The target was a RelE/StbE family addiction module toxin from Treponema. The site was a largely helical face of the toxin, where nonpolar side chains lay among positively charged ones, and the binder was a nanobody (VHH). Every structure and binding outcome here came from computation, with no experimental measurement behind it.

Target sequence: MANNWIVEFYETKAGEKPSLDFINTLEIKLKAKVFRDLGLLENKGNELRLPYSQHIDDGIFELRTIQGNNIVRHLYFFIIEKKIIITHGFRKKTQKTPLSEIQRAKDYRTDYLNRNLEAGGKK

Starting nanobody: QVQLQESGGGLVQPGGSLRLSCAASGSVSSLDLMGWYRQAPGKQREPVAISVGEGLTLYAEPVKGRFTISRDNAQNKVYLQMNSLKPEDTAVYYCWLHDYVTGEESWGQGTQVTVSS

Predicted structure:
């Protein structure tokens, strides 16, 4: 059964999009694979599994894209109405996702939720 | 196993145009990446244009605005329209496919493009 999920890039208060900025630093082949994997995520949503996706901690998920020795990861979370928010991307330096990247994703999630609640704050 | 066959290469003057075609045979998915690489004499093979799928296309910086990749998923073909050709575009152009299931790459045998007066 096809699922229509909406993938959105988190935008900071200053208007920056950390995940898109990171993707734009990648060489063309790796960038193509990242966008293909985002498309898989948009199609599959919460059904996406290893090797493409893994739950990391407290509702933070990891999208994994591999090109030879280059491994990049993007952290994301789900919200209501089949929406997926991509917080940021980074290069793999260790086997486990660093606690600092997980905390960064949680901080971005908090910022996103607070500003979307404030934007819709009137009833 | 996917087999790729390029066509459309040739000799053209600077400022001219060529259209490359690539036909894929075998088991091909619309989720596979398809595109074009090129290799000039004495240089490493480099990506030129990649079709990611439904309307998303990526280009190497030297060819942006001059080359257009398109893909026909029903016929498993990919095309490269090359306009405003320059001598530095002279290379063997290779069709490329990346299998999304296995991660394996397939290459055509290449077609020569020569841009010269």
């Amino acid at each position: 059964m096809a699922n229509n999920w909406i993938v959105e890039f988190y935008e900071t208060k200053a208007g920056e999009k950390p995940s898109l900025d990171f993707i734009n630093t990648l060489e063309i082949k790796l960038k193509a694979k990242v966008f293909r994997d985002l498309g898989l995520l948009e199609n599959k949503g919460n059904e996406l599994r290893l090797p493409y996706s893994q739950h990391i901690d407290d509702g933070i998920f990891e999208l994994r894209t591999i090109q030879g020795n280059n491994i990049v990861r993007h952290l994301y979370f789900f919200i209501i109405e089949k929406k997926i928010i991509i917080t940021h991307g980074f290069r793999k330096k260790t086997q486990k996702t660093p606690l600092s990247e997980i905390q960064r994703a949680k901080d971005y999630r908090t910022d996103y939720l607070n500003r979307n609640l404030e934007a819709g704050g009137k009833k | 196993q996917v087999q790729l066959q390029e066509s459309g290469g040739g000799l053209v003057q600077p400022g001219g145009s060529l259209r490359l075609s690539c036909a894929a045979s075998g088991s091909v998915s619309s989720l596979d990446l398809m595109g074009w690489y090129r290799q000039a004499p004495g240089k490493q093979r480099e990506p030129v244009a990649i079709s990611v799928g439904e309307g998303l296309t990526l280009y190497a910086e030297p060819v942006k605005g001059r080359f257009t990749i398109s893909r026909d998923n029903a016929q498993n073909k990919v095309y490269l329209q090359m306009n405003s050709l320059k001598p530095e575009d002279t290379a063997v152009y290779y069709c490329w496919l990346h299998d999304y299931v296995t991660g394996e790459e397939s290459w055509g045998q290449g077609t020569q493009v020569t841009v010269s007066s």

Residues were numbered sequentially along each chain, without an antibody numbering scheme. On the target, Ile28, Ala32, Phe35 and Leu40 offered nonpolar surface beside Lys29, Lys31, Lys33 and Arg36, while Tyr52 sat in a loop. The starting nanobody met this site with all three binding loops (CDR1, CDR2 and CDR3) and framework Pro47. Each round made one swap in the parent sequence, meaning the best design up to that point.

## Round 1: p.Ile50Leu

Leucine replaced the binder's Ile50, a CDR2 residue that rested against target Ile28, Lys29 and Ala32. The swap was predicted to destabilize the complex greatly and was dropped. The variant could not be placed reliably on the target. Since both residues are nonpolar and equal in size, the position of the side chain's branch probably mattered.

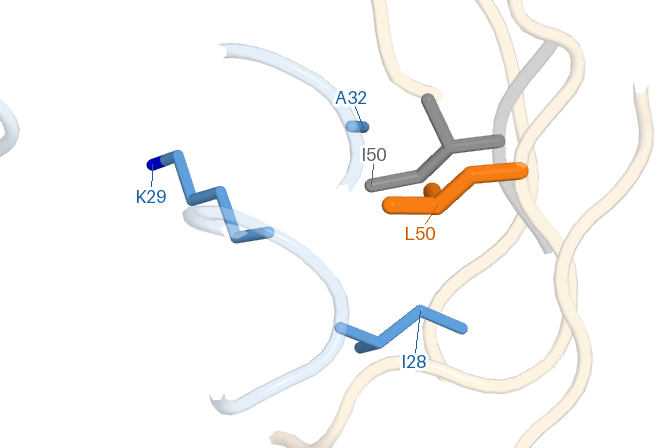
The p.Ile50Leu swap, with the old side chain in gray, the new one in orange, and target Ile28, Lys29 and Ala32 in blue. Only one of the repeated predictions is pictured each time, with dashes for its possible hydrogen bonds; some don't hold up in repeat predictions, and the text doesn't count them.

## Round 2: p.Leu31Arg

In CDR1, binder Leu31 lay against target Leu40 and was changed to arginine. This was predicted to destabilize the complex, so the parent sequence stood. No dependable binding arrangement emerged. A positive charge was plausibly a poor partner for a leucine on an already basic face.

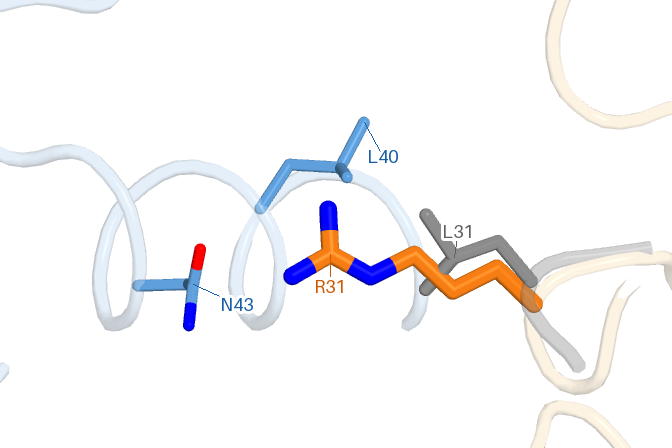
The p.Leu31Arg variant laid onto the earlier design's pose, with target Leu40 and Asn43.

## Round 3: p.Leu33Met

Binder Leu33, also in CDR1, nestled against target Ala32, Lys33 and Arg36. Methionine in its place was predicted to destabilize the complex and was not kept. Its contacts remained uncertain. Methionine is still nonpolar, but its longer, more flexible chain may have fitted less snugly than branched leucine.

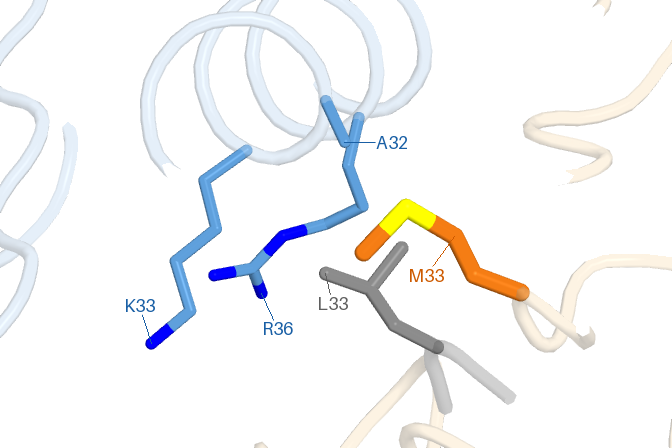
The p.Leu33Met swap beside target Ala32, Lys33 and Arg36.

## Round 4: p.Tyr59His

This round put histidine at binder Tyr59, a CDR2 residue that only grazed target Ile28. Predicted stability was about the same, and tyrosine stayed. Histidine brushed Ile28 just as lightly, suggesting that neither ring contributed much.

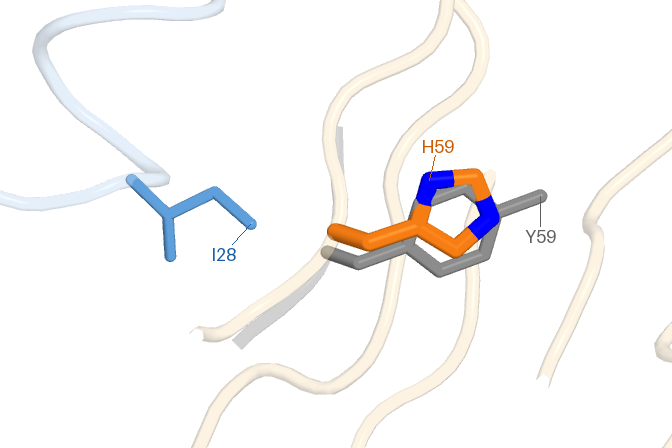
The p.Tyr59His swap near target Ile28.

## Round 5: p.His98Asn

Binder His98 in CDR3 leaned on target Lys33 and hydrogen-bonded to it. Asparagine there was predicted to stabilize the complex, and it entered the parent sequence. Asn98 changed partners to target Arg36, with hydrogen bonding that included a backbone interaction. An amide oxygen is a good acceptor for arginine's donor groups, which may explain why this pairing outweighed the lost lysine contact.

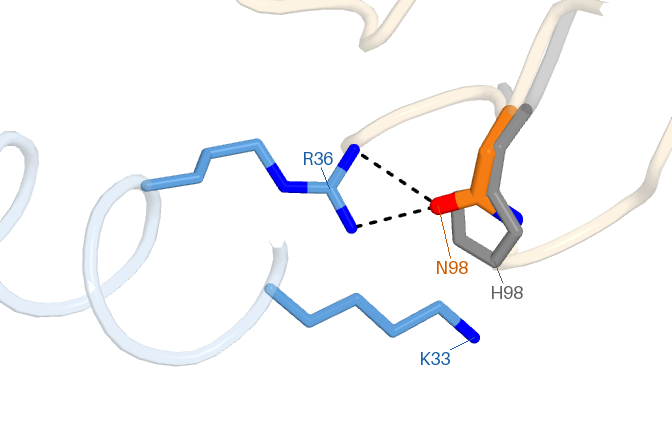
The p.His98Asn swap with target Lys33 and Arg36.

## Round 6: p.Tyr59Gln

Binder Tyr59, still in faint contact with target Ile28, became glutamine. The complex was predicted to be about as stable as before, and the swap was set aside. Glutamine also skimmed Ile28, so an aromatic ring appeared unnecessary here.

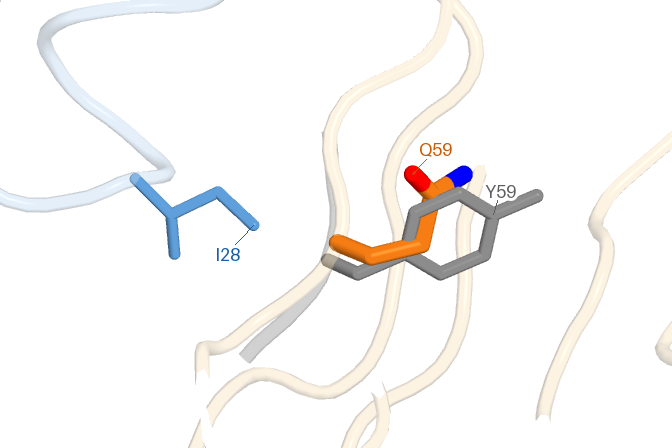
The p.Tyr59Gln swap near target Ile28.

## Round 7: p.Asn98Ser

Serine replaced binder Asn98, which hydrogen-bonded to target Arg36. The swap was predicted to destabilize the complex severely, and asparagine was retained. Ser98 made no lasting contact with the target. Although serine can form hydrogen bonds, it was probably too short to reach a partner.

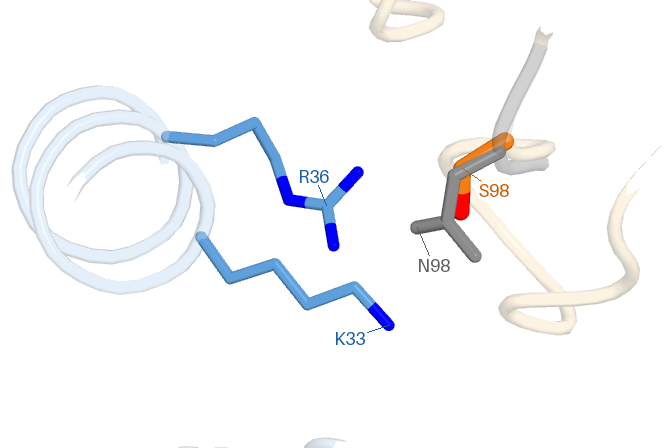
The p.Asn98Ser swap with target Lys33 and Arg36.

## Round 8: p.Tyr100Lys

Binder Tyr100 in CDR3 lay against target Arg36 and made a backbone hydrogen bond to target Tyr52. Changing it to lysine was predicted to destabilize the complex greatly, leaving the parent sequence as it was. The variant's placement was too uncertain to assign contacts. An aromatic ring can lie favorably along an arginine, whereas lysine likely lost that surface and brought like charges together.

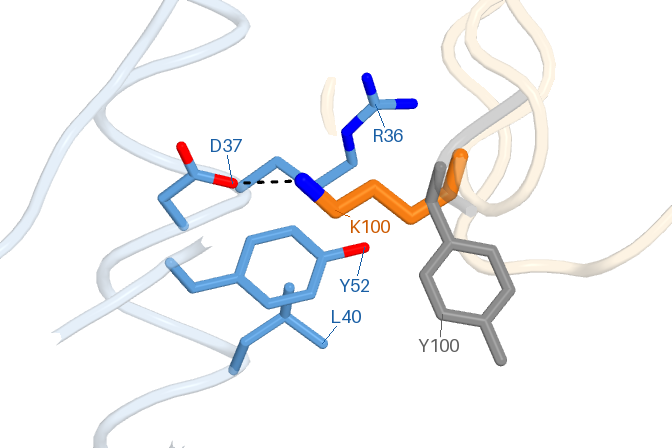
The p.Tyr100Lys swap with target Arg36, Asp37, Leu40 and Tyr52.

## Round 9: p.Gly103Asn

Binder Gly103, in CDR3, had no consistent contact with the target and was changed to asparagine. This swap was predicted to stabilize the complex and was carried forward alongside Asn98. Asn103 hydrogen-bonded to target Lys33 and to the backbone of Ile66, in a target strand. Elsewhere, binder framework Tyr37 came to rest on target Lys29. The amide, able both to donate and to accept hydrogen bonds, apparently reached polar groups that glycine could not.

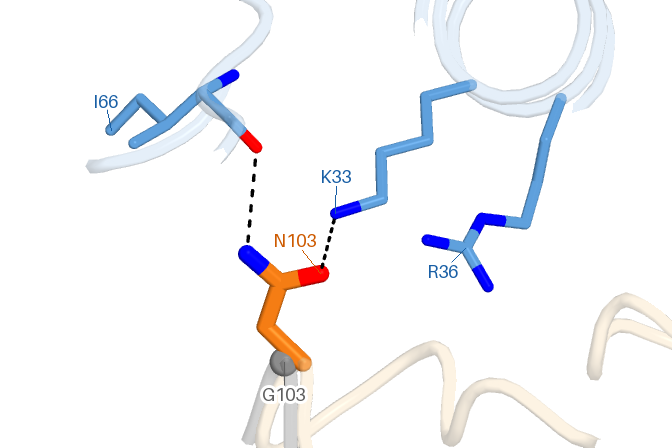
The p.Gly103Asn swap with target Lys33, Arg36 and Ile66.

## Round 10: p.Leu56Ser

In CDR2, binder Leu56 pressed against target Phe35. Serine at this position was predicted to destabilize the complex and was discarded. Ser56 no longer held a contact with the target. Binder Asn98 also lost its backbone hydrogen bond to target Arg36, and binder Asn103 its bond to the target's Ile66 backbone. Removing nonpolar cover from Phe35 may have loosened the fit as far away as CDR3.

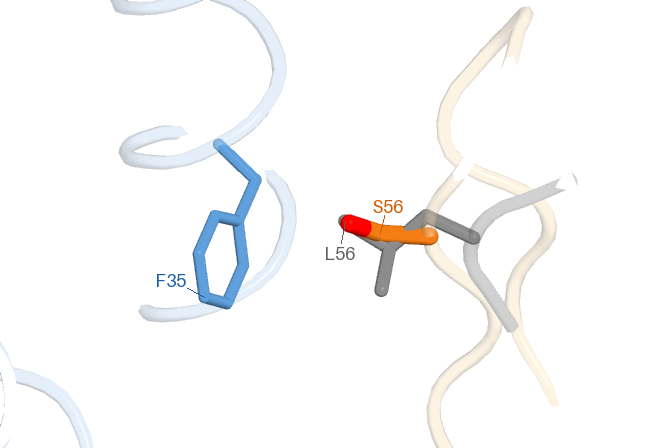
The p.Leu56Ser swap beside target Phe35.

## Round 11: p.Trp96Tyr

Tyrosine took the place of binder Trp96, a CDR3 residue lying against target Lys29. The swap was predicted to destabilize the complex sharply, so tryptophan stayed. Tyr96 still touched Lys29, although binder Asn103 lost its hydrogen bond to the backbone of target Ile66. These contacts did not fully explain so large an effect; perhaps tryptophan's broader ring system supported the shape of CDR3.

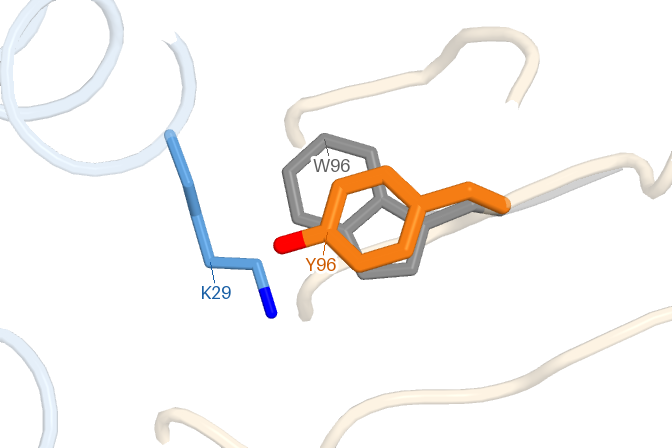
The p.Trp96Tyr swap beside target Lys29.

## Round 12: p.Leu33Gly

Binder Leu33, in contact with target Ala32, Lys33 and Arg36, was changed to glycine. This was predicted to destabilize the complex by a wide margin and was rejected. No trustworthy arrangement of the two proteins was found. Removing the side chain probably left a gap in the interface and may have made CDR1 more mobile.

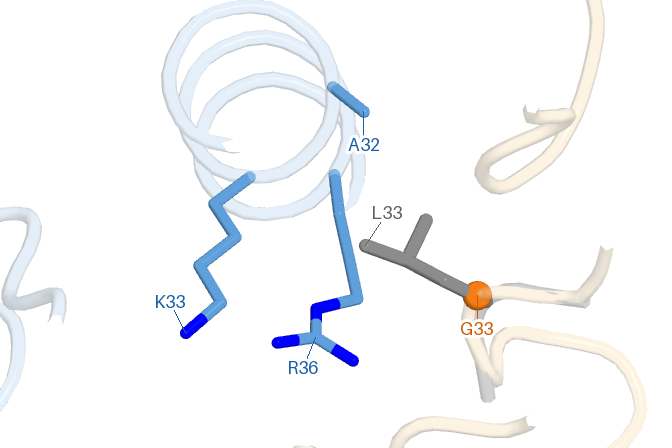
The p.Leu33Gly variant laid onto the earlier design's pose, with target Ala32, Lys33 and Arg36.

## Round 13: p.Leu33Glu

Glutamate was tried at the same binder position, where Leu33 met target Ala32 and the basic Lys33 and Arg36. It was predicted to destabilize the complex strongly, and leucine remained. The variant had no reliable placement. Despite the nearby positive charges, this position probably faced alanine and the hydrocarbon stems of lysine and arginine, where burying a carboxylate would be costly. That reading also fitted the milder penalty for nonpolar methionine.

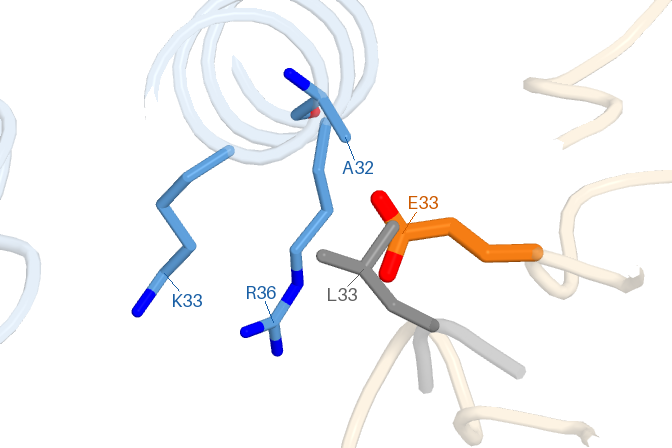
The p.Leu33Glu swap beside target Ala32, Lys33 and Arg36.

## Round 14: p.Leu31Phe

In the current parent sequence, binder Leu31 only brushed target Arg36 and Leu40. Phenylalanine there was predicted to stabilize the complex, and it joined Asn98 and Asn103 in the parent sequence. Phe31 settled against target Leu40 and Asn43 and made a backbone hydrogen bond to Arg36, while binder Asn98 lost its own backbone bond to that arginine. The ring likely covered surface that leucine scarcely reached, without the charge that arginine had brought in round 2.

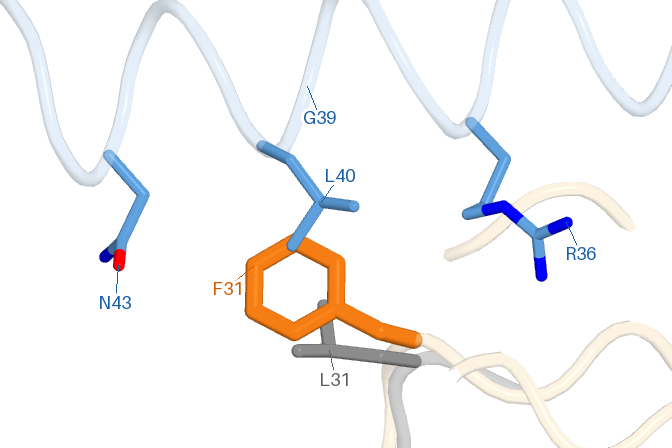
The p.Leu31Phe swap with target Arg36, Gly39, Leu40 and Asn43.

## Round 15: p.Thr57Ala

Binder Thr57 in CDR2, which had no persistent contact with the target, became alanine. Predicted stability hardly moved, and threonine was kept. Ala57 did not engage the target either, so the lost hydroxyl presumably had little part in the interface.

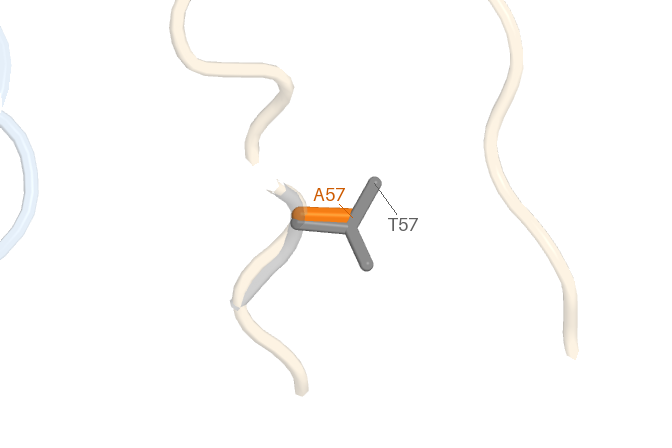
The p.Thr57Ala swap, with no target residue close enough to be drawn.

## Round 16: p.Asn98Tyr

Tyrosine replaced binder Asn98, which still hydrogen-bonded to target Arg36. The swap was predicted to destabilize the complex greatly and was not adopted. Tyr98 lay against target Lys33 instead, and neighboring contacts shifted. Binder Phe31 gained packing against target Arg36 but left Asn43, and binder Leu33 lost target Lys33. Binder Tyr100 picked up contact with target Lys33 and a hydrogen bond to Asp37, while losing its backbone bond to Tyr52. The bulky ring seemingly forced a rearrangement whose new contacts did not repay those lost.

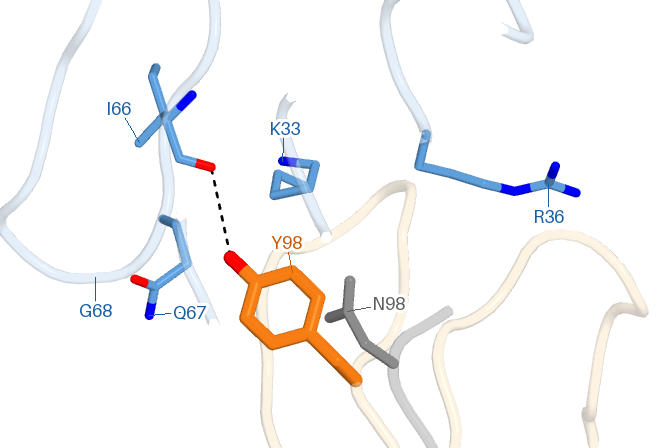
The p.Asn98Tyr swap with target Lys33, Arg36, Ile66, Gln67 and Gly68.

## Round 17: p.Tyr59Phe

Binder Tyr59, lightly touching target Ile28, was changed to phenylalanine. The swap was predicted neither to stabilize nor to destabilize the complex appreciably, and the parent sequence was unchanged. Phe59 kept the same glancing contact. As with histidine and glutamine, this pointed to a tolerant position at the interface's edge.

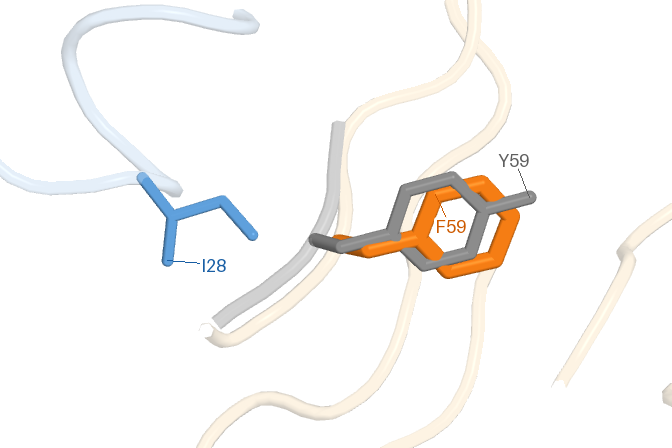
The p.Tyr59Phe swap near target Ile28.

## The resulting design

The best design overall carried p.Leu31Phe + p.His98Asn + p.Gly103Asn. Together, these swaps were predicted to stabilize the complex greatly relative to the starting nanobody, and the interface was modelled with confidence.

Final nanobody: QVQLQESGGGLVQPGGSLRLSCAASGSVSSFDLMGWYRQAPGKQREPVAISVGEGLTLYAEPVKGRFTISRDNAQNKVYLQMNSLKPEDTAVYYCWLNDYVTNEESWGQGTQVTVSS

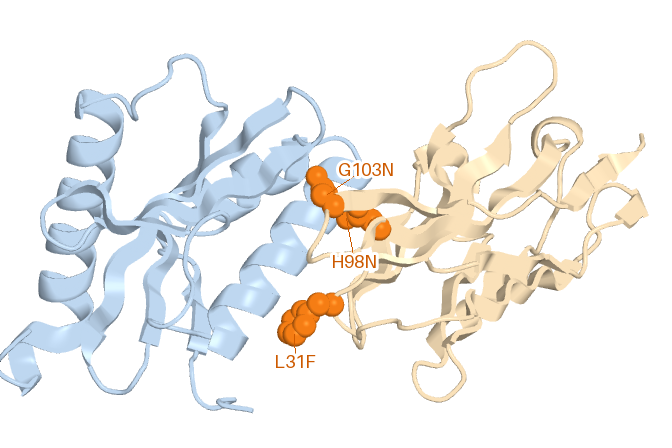
The whole final complex, with the target in pale blue, the binder in pale orange, and side chains that differ from the start as orange spheres.

## What the predictions favored

The predictions favored closely fitted nonpolar side chains along the target's helical face. Binder Leu33 covered target Ala32, Lys33 and Arg36, binder Ile50 met target Ile28 and Ala32, and binder Leu56 lay on target Phe35. Aromatic rings were preferred at binder Phe31, against target Leu40 and Asn43; at binder Trp96, against target Lys29; and at binder Tyr100, against target Arg36 and Leu40 with a backbone bond to Tyr52.

For hydrogen bonding, the predictions favored neutral amides in CDR3, with Asn98 paired to target Arg36 and Asn103 to target Lys33. The bond from Asn103 to target Ile66 did not persist in the final model. Binder Tyr37, Pro47, Val52 and Leu58 added packing, and binder Glu105 formed a salt bridge with target Lys29, but no swap tested these residues.

The changes to avoid in the binder, by these predictions, were positive charge at 31 or 100, negative charge at 33, smaller side chains at 33, 56 or 96, and a residue as short as serine or as bulky as tyrosine at 98. Even conservative swaps at 33 and 50 cost predicted stability, suggesting that shape mattered as well as nonpolar character. Positions 57 and 59 tolerated the swaps tried but offered no predicted gain.